Student: A leucine on one of the target's loops lies amid several binder side chains. The target is a HicB family antitoxin from a type II toxin-antitoxin system of Bacillota, and the binder is an 80-residue minibinder.

Target: MKENYIYPAIFSKGEEGETEIRFVDFPDILTYSETDDIDDVVRTAQDILALTIMDYEAENRELPKPSSDIKGAAYIHIWMPYFRNNIKEIYVKKTVTIPQWLDILAKGKKVNFSAAMVRGIKEELGIENR

Starting binder: SEEELERIEERRRELAKEFFEKFLDPEEAEEAAKENPKKEFAEIYQAALIFSPEMREFFQEQPIVKEYIELQKQAIEILQ

Predicted structure:
């Protein structure tokens, strides 16, 4: 299994301090870093690229050949064994609305909302928790 | 050009808002449109891609999403 991947990314500054991250070879990657701090930007790029590659692998889809000689690009390197061992650390933010009575009850029982949401979504989709 | 890129980005914001109106409850659509529609759209889209091949296929077949991604390709070409 291939372990090292490099793909060029283009960074654009947003109007509110965020950074838009675009991959030349994956135009359907749509992601932002919350800040313009290069450490945050590069980590965000690495995380989404790793998730994308895992999706391609899970579906046996052929990865595009990396573009080269892209002016102004940052070349994002990932070592996939690191990300596969740390997959549960790659989370996306999701804002949801729940009924107030459920929120009060869940907080009283100290429910972990993130964990419950992941479990519920997996059950609805028939994934792994079975 | 910078002017062309700006037109593309404005159209992407419009498409994001159209997506919210079509697929989200009215209150959620209004909130998403007020904040940062491109960023909010990106969060919804990436969540769909991560959680289900079926949800990914559904969204990728939507005309709104296809036009959004096509505009993204054009923006990438300009930025190179």
């Amino acid at each position: 299994m291939k372990e090292n991947y490099i793909y060029p990314a283009i960074f654009s500054k947003g109007e509110e301090g965020e950074t838009e991250i675009r991959f030349v070879d994956f135009p359907d990657i749509l992601t932002y870093s919350e800040t313009d701090d290069i450490d945050d930007v590069v980590r965000t790029a690495q995380d989404i690229l790793a998730l994308t590659i895992m999706d391609y692998e899970a579906e046996n889809r052929e990865l595009p050949k990396p573009s080269s000689d892209i002016k102004g690009a940052a070349y994002i390197h990932i070592w996939m064994p690191y990300f596969r061992n740390n997959i549960k650390e790659i989370y996306v933010k999701k804002t949801v609305t729940i009924p107030q009575w459920l929120d009060i009850l869940a907080k009283g029982k100290k429910v972990n909302f993130s964990a419950a949401m992941v479990r519920g979504i997996k059950e609805e989709l028939g994934i792994e928790n079975r | 050009s910078e002017e062309e890129l700006e037109r593309i980005e404005e159209r992407r914001r419009e498409l994001a808002k159209e997506f919210f109106e079509k697929f989200l409850d009215p209150e959620e659509a209004e909130e998403a449109a007020k904040e940062n529609p491109k960023k909010e759209f990106a969060e919804i889209y990436q969540a769909a891609l991560i959680f289900s091949p079926e949800m990914r296929e559904f969204f990728q077949e939507q005309p709104i999403v296809k036009e959004y991604i096509e505009l993204q390709k054009q923006a990438i070409e300009i930025l190179q």

What surrounds that leucine?

Tutor: That is target L30, covered by binder helices 3 and 5. Around it the target offers nonpolar surface at P27 and Y32, the acidic E20, D28, E34 and E59, and the basic R22. All structures and binding changes here are computed predictions, not measurements.

Student: Binder L49 grazes target D28 and D55, Q60 hydrogen-bonds to target D28, and I76 rests against target R22, V24 and P27. How does L49->K + Q60->I + I76->E change binding?

Tutor: It sharply erodes predicted binding, leaving no reliable pose. Losing a hydrogen bond or putting charge on a nonpolar contact could be responsible, but the effects can't be separated.

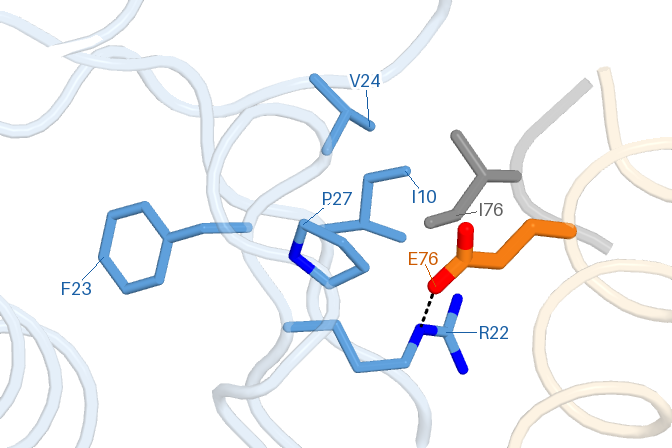
Binder I76->E near target R22, V24 and P27, with the old side chain gray, the new one orange and target residues blue. In every panel, a dashed line is a polar contact in that particular model; the discussion ignores those that don't recur across predictions.

Student: Binder I50, in helix 3, leans on target L51. Would I50->L disrupt binding?

Tutor: No, predicted binding looks undisturbed. The pose shifts, the leucine only brushes target L51, D55 and Y91, and binder F51 gains target M117. Loss and gain may cancel. The starting design remains the incumbent, our best so far.

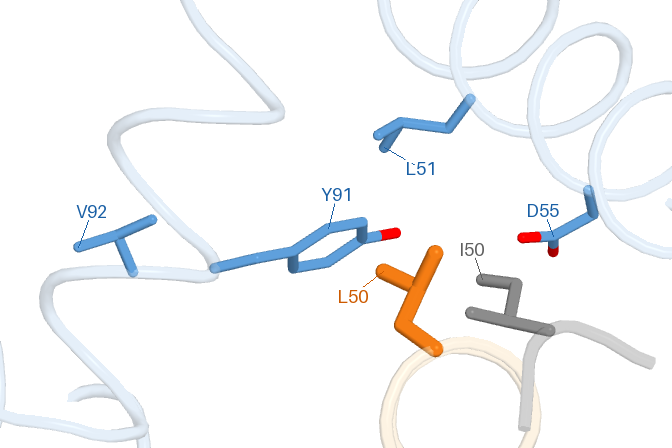
Binder I50->L near target L51, D55 and Y91.

Student: In helix 3, binder K38 pairs with target E20, Y45 covers target L30, and F51 skims target I121 and L125. True or false: K38->F + Y45->K + F51->V weakens binding.

Tutor: True, it is predicted to become far weaker, with no dependable placement. The combination removes a salt bridge and brings charge toward the target's leucine, either of which might hurt.

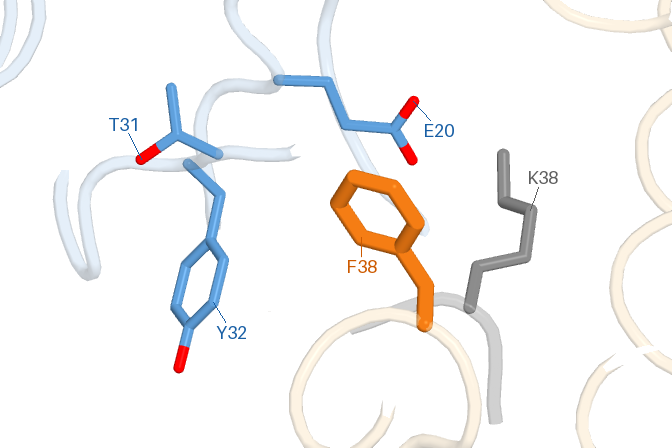
Binder K38->F near target E20, T31 and Y32.

Student: Binder E35, in a loop, lightly touches target E16. Does the E35->G variant bind more tightly than the incumbent?

Tutor: Yes, more tightly in the prediction, and it becomes the incumbent. Glycine still grazes target E16, but the pose shifts. It may relieve repulsion between the glutamates or let the loop bend more freely.

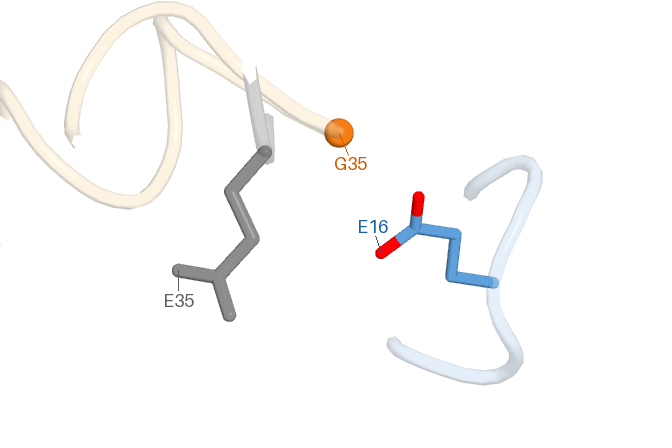
Binder E35->G near target E16, with the old binder laid onto the new pose.

Student: Binder R56, in helix 4, forms a salt bridge with target E59. Is the R56->Y version a better binder?

Tutor: No, it is predicted to be poorer, so arginine stays. The pose moves, and tyrosine only skims target D28 and D55. A neutral ring probably cannot replace the charge pairing.

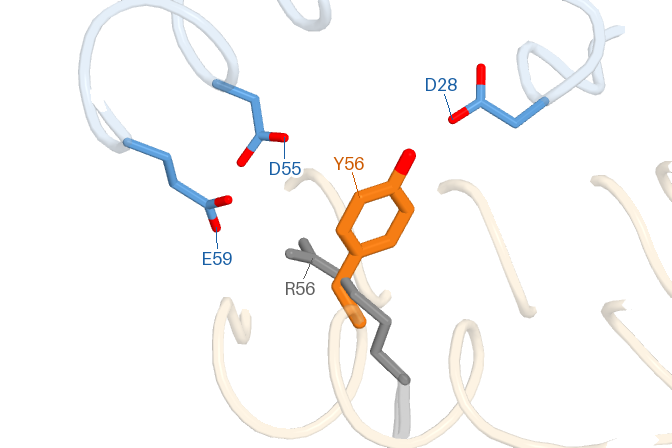
Binder R56->Y near target D28, D55 and E59.

Student: Binder K38 bridges to target E20, E43 sits near the like-charged target E34, and F51 now nestles against target I98, L102 and I121. Is K38->Y + E43->H + F51->Q stronger or weaker?

Tutor: Much weaker, as modelled, and no trustworthy pose emerges. Any relief of repulsion seems outweighed, perhaps by losing the salt bridge or the phenylalanine's hydrophobic contacts.

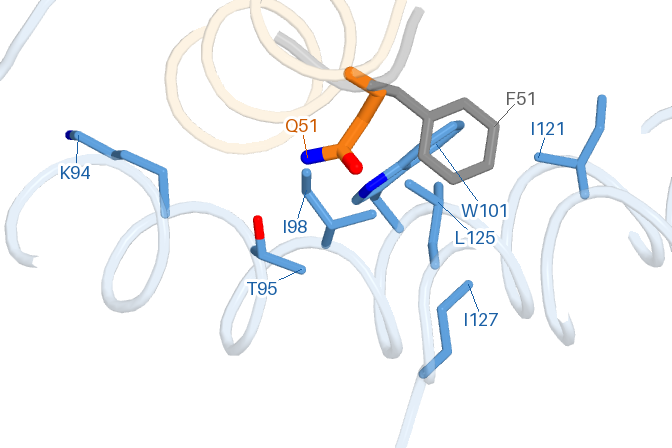
Binder F51->Q, laid onto the earlier pose, near target I98, W101 and I121.

Student: Binder I50 now just reaches target T95, while E61 in helix 4 has no lasting target contact. What does I50->L + E61->N do?

Tutor: It leaves predicted binding about as is, and the incumbent stands. Leucine brushes target K94 and asparagine finds no steady partner, so presumably little is gained or lost.

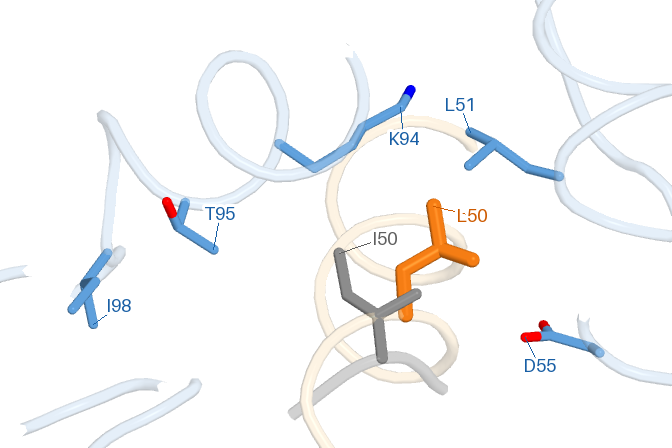
Binder I50->L near target K94, T95 and I98.

Student: Binder Q46 hydrogen-bonds to the target's L30 backbone and T31, and touches its I48. Binder F51 meets target I98, L102 and I121, and binder I69 lies against target D28 and L30. Would Q46->M + F51->K + I69->F disrupt binding?

Tutor: Yes, predicted binding is badly disrupted. In a shifted pose, methionine touches target L30 and I48 without the hydrogen bonds, lysine finds no steady partner, and binder F69 keeps the isoleucine's contacts. A new salt bridge from binder R13 to target E15 apparently cannot offset the losses.

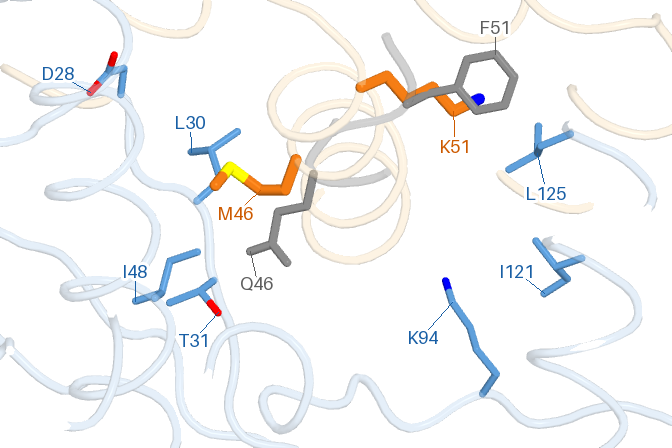
Binder Q46->M + F51->K near target L30, T31, I48 and I121.

Student: Binder K39 lies along target E18 and Y32 and pairs with target E34, while binder Q46 bonds to target L30 and T31. True or false: K39->M + Q46->H weakens binding.

Tutor: True, the predicted loss is large, and the pose is uncertain. Methionine lacks the charge, and histidine may not reproduce glutamine's hydrogen-bond geometry.

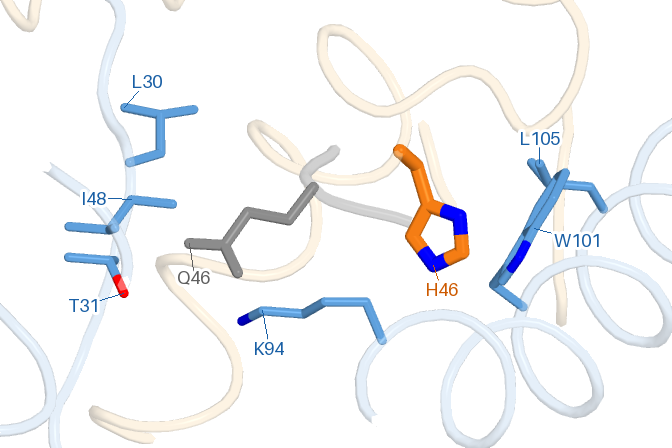
Binder Q46->H, laid onto the earlier pose, near target L30, T31 and I48.

Student: Binder E40, in helix 3, has no steady target partner, and binder I50 grazes target T95. Does E40->R + I50->L bind more tightly?

Tutor: No, about as tightly in the prediction, so neither is kept. The pose shifts, arginine brushes target T95, leucine brushes target K94, and binder Y45 gains target D28. These changes seem too marginal to matter.

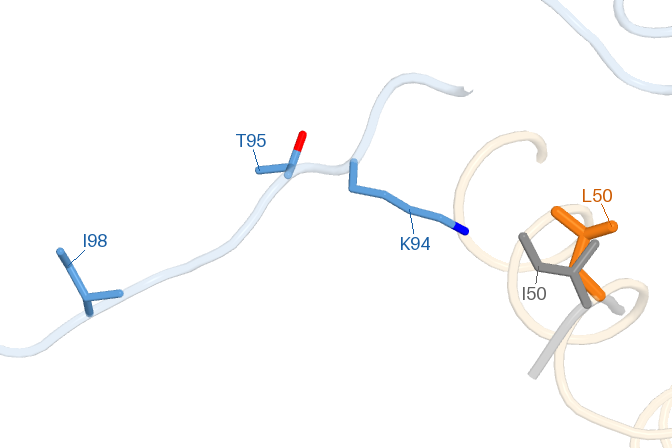
Binder I50->L near target K94, T95 and I98.

Student: Binder F23, in helix 1, skims target I104 and L105, and binder K39 engages target E18, Y32 and E34. Is F23->N + K39->N a better binder?

Tutor: No, it is computed to be far poorer, without a credible pose. Asparagine is short and neutral, unlike the lysine, and removing phenylalanine might also unsettle the binder's fold.

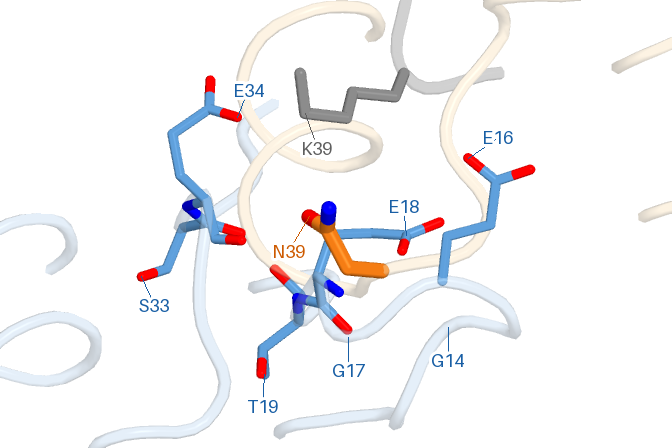
Binder K39->N, laid onto the earlier pose, near target E18, S33 and E34.

Student: Take binder K39 alone, with those same contacts. Is K39->V stronger or weaker than the incumbent?

Tutor: Far weaker by prediction, with no reliable placement. This trial isolates the position. Lysine probably fits because its long carbon chain lies on target Y32 while its charged tip reaches target E34, a pairing valine cannot offer.

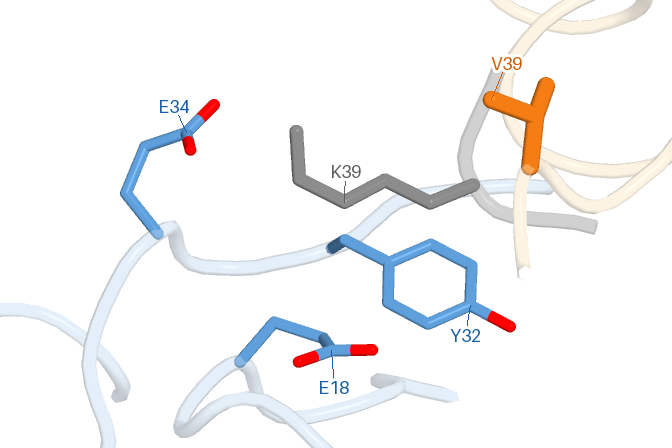
Binder K39->V, laid onto the earlier pose, near target E18, Y32 and E34.

Student: Neither binder D25, in a loop, nor binder E40 holds a steady target contact. How does D25->S + E40->R change binding?

Tutor: It boosts predicted binding, and both substitutions join the incumbent. Serine has no steady partner and arginine merely grazes target T97, so these contacts don't explain the gain. Shedding negative charge may suit this acidic site.

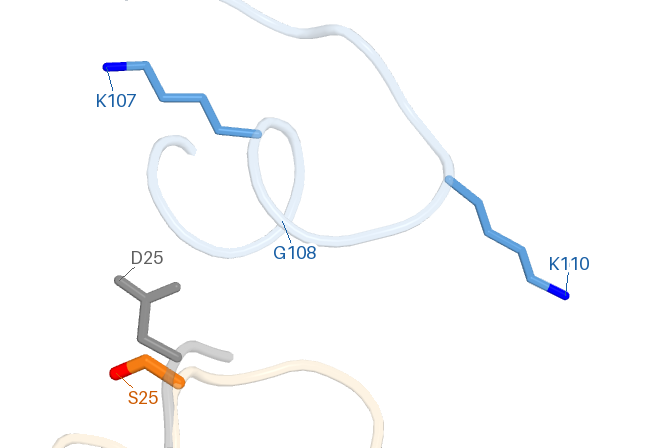
Binder D25->S with target K107, G108 and K110.

Student: Binder K39 still engages target E18, Y32 and E34. Binder F51 now rests on target L102, F113 and M117, and binder I76 on target R22, V24 and P27. Would K39->A + F51->N + I76->L disrupt binding?

Tutor: Yes, severely, as modelled. Alanine keeps only target Y32, asparagine has no lasting contact, and leucine retains the isoleucine's partners. As the pose shifts, binder Q72 also loses its hydrogen bond to target R22. The lost salt bridge and aromatic packing are plausible causes, though neither is isolated here.

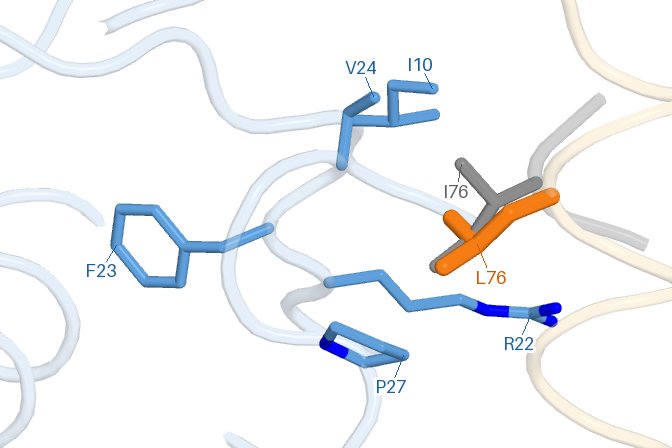
Binder I76->L near target R22, V24 and P27.

Student: Binder R12, in helix 1, pairs with target E20 near target R22. Binder L49 has no steady contact, and binder I50 now sits against target Y91 and K94. True or false: R12->K + L49->V + I50->L weakens binding.

Tutor: False, it is predicted to be stronger and becomes the incumbent. Lysine keeps the salt bridge, valine grazes target D55, and leucine settles on target L51. In the shifted pose, binder P53 meets target E59, and binder Q60 and Q72 hydrogen-bond to target D28 and E20, respectively. Binder Q46 loses its bond to target T31, and binder K38 leaves both target E20 and the repelling R22. The overall fit may improve, but no single substitution earns the credit.

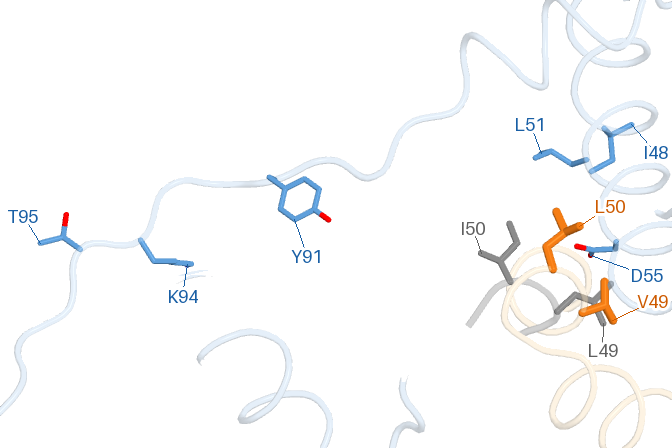
Binder L49->V + I50->L near target L51, D55, Y91 and K94.

Student: Binder Y45 covers target L30 and hydrogen-bonds to the backbone of target D28. Does Y45->L bind more tightly?

Tutor: No, far less tightly in the prediction. Leucine still touches target L30 but has no hydroxyl for the hydrogen bond. The pose shifts, and although binder I69 gains target L30, binder Q46 loses its bond to that residue's backbone. Hydrophobic contact alone seems insufficient here.

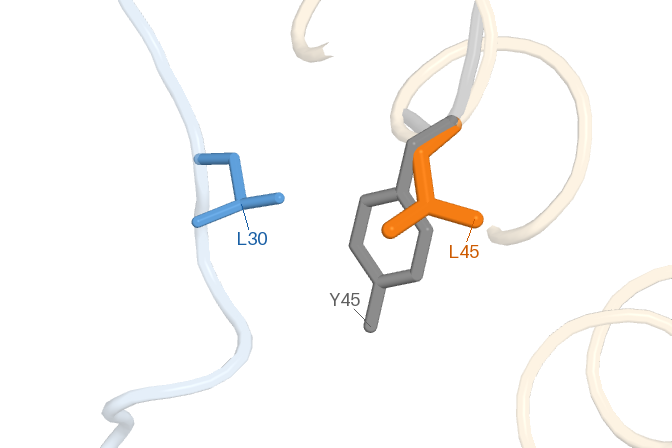
Binder Y45->L near target L30, with the old binder laid onto the new pose.

Student: Binder G35 brushes target E16, F41 presses on target L30, and Q60 hydrogen-bonds to target D28. Is G35->H + F41->N + Q60->K a better binder?

Tutor: No, it is predicted to be much poorer, with no dependable pose. Reduced loop freedom, less cover for target L30 or an altered contact with target D28 could each contribute.

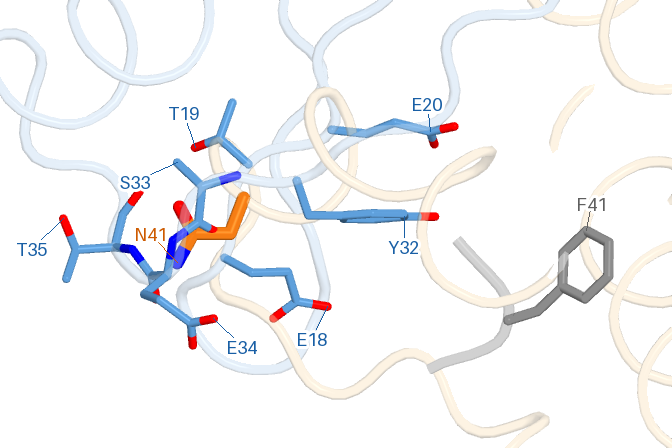
Binder F41->N, laid onto the earlier pose, with target E18, E20 and Y32.

Student: Which design comes out best overall?

Tutor: The one carrying R12->K + D25->S + E35->G + E40->R + L49->V + I50->L. It is predicted to bind far better than the start, with a confidently modelled interface.

Its sequence: SEEELERIEERKRELAKEFFEKFLSPEEAEEAAKGNPKKRFAEIYQAAVLFSPEMREFFQEQPIVKEYIELQKQAIEILQ

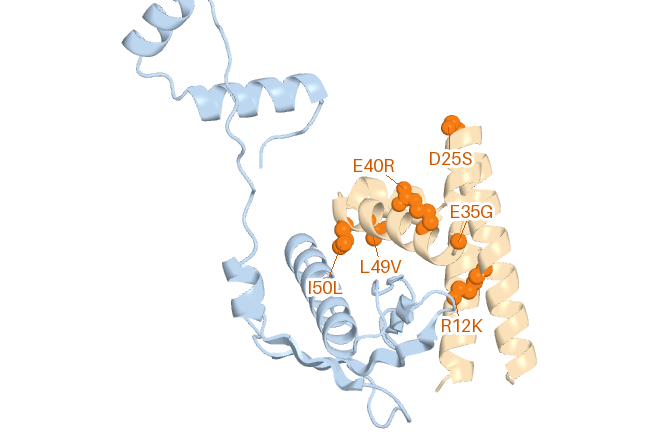
The whole final complex, with the target pale blue, the binder pale orange and side chains that differ from the start as orange spheres.

Student: What does this target want from a binder?

Tutor: The predictions favor surrounding target L30 with nonpolar and aromatic side chains, here binder F41, A42, Y45 and Y68, while binder Y45 and Q46 hydrogen-bond to that loop's backbone. They also favor long, positive side chains at binder positions 39 and 56, facing target E34 and E59. Single substitutions give the clearest support for binder K39, Y45 and R56.

In the modelled complex, binder K12 pairs with target E20, binder Q60 and Q72 add hydrogen bonds, and the aliphatic binder I76 covers target R22, V24 and P27, though their individual importance is untested. At the margins, the predictions favor glycine at binder position 35 and perhaps fewer acidic residues.

They disfavor a short, neutral residue at binder position 39, leucine at 45 and tyrosine at 56. Be wary of replacing binder F51 too: every variant that does so fares far worse in the predictions, although each carries other substitutions and F51 is not among the final design's main contacts.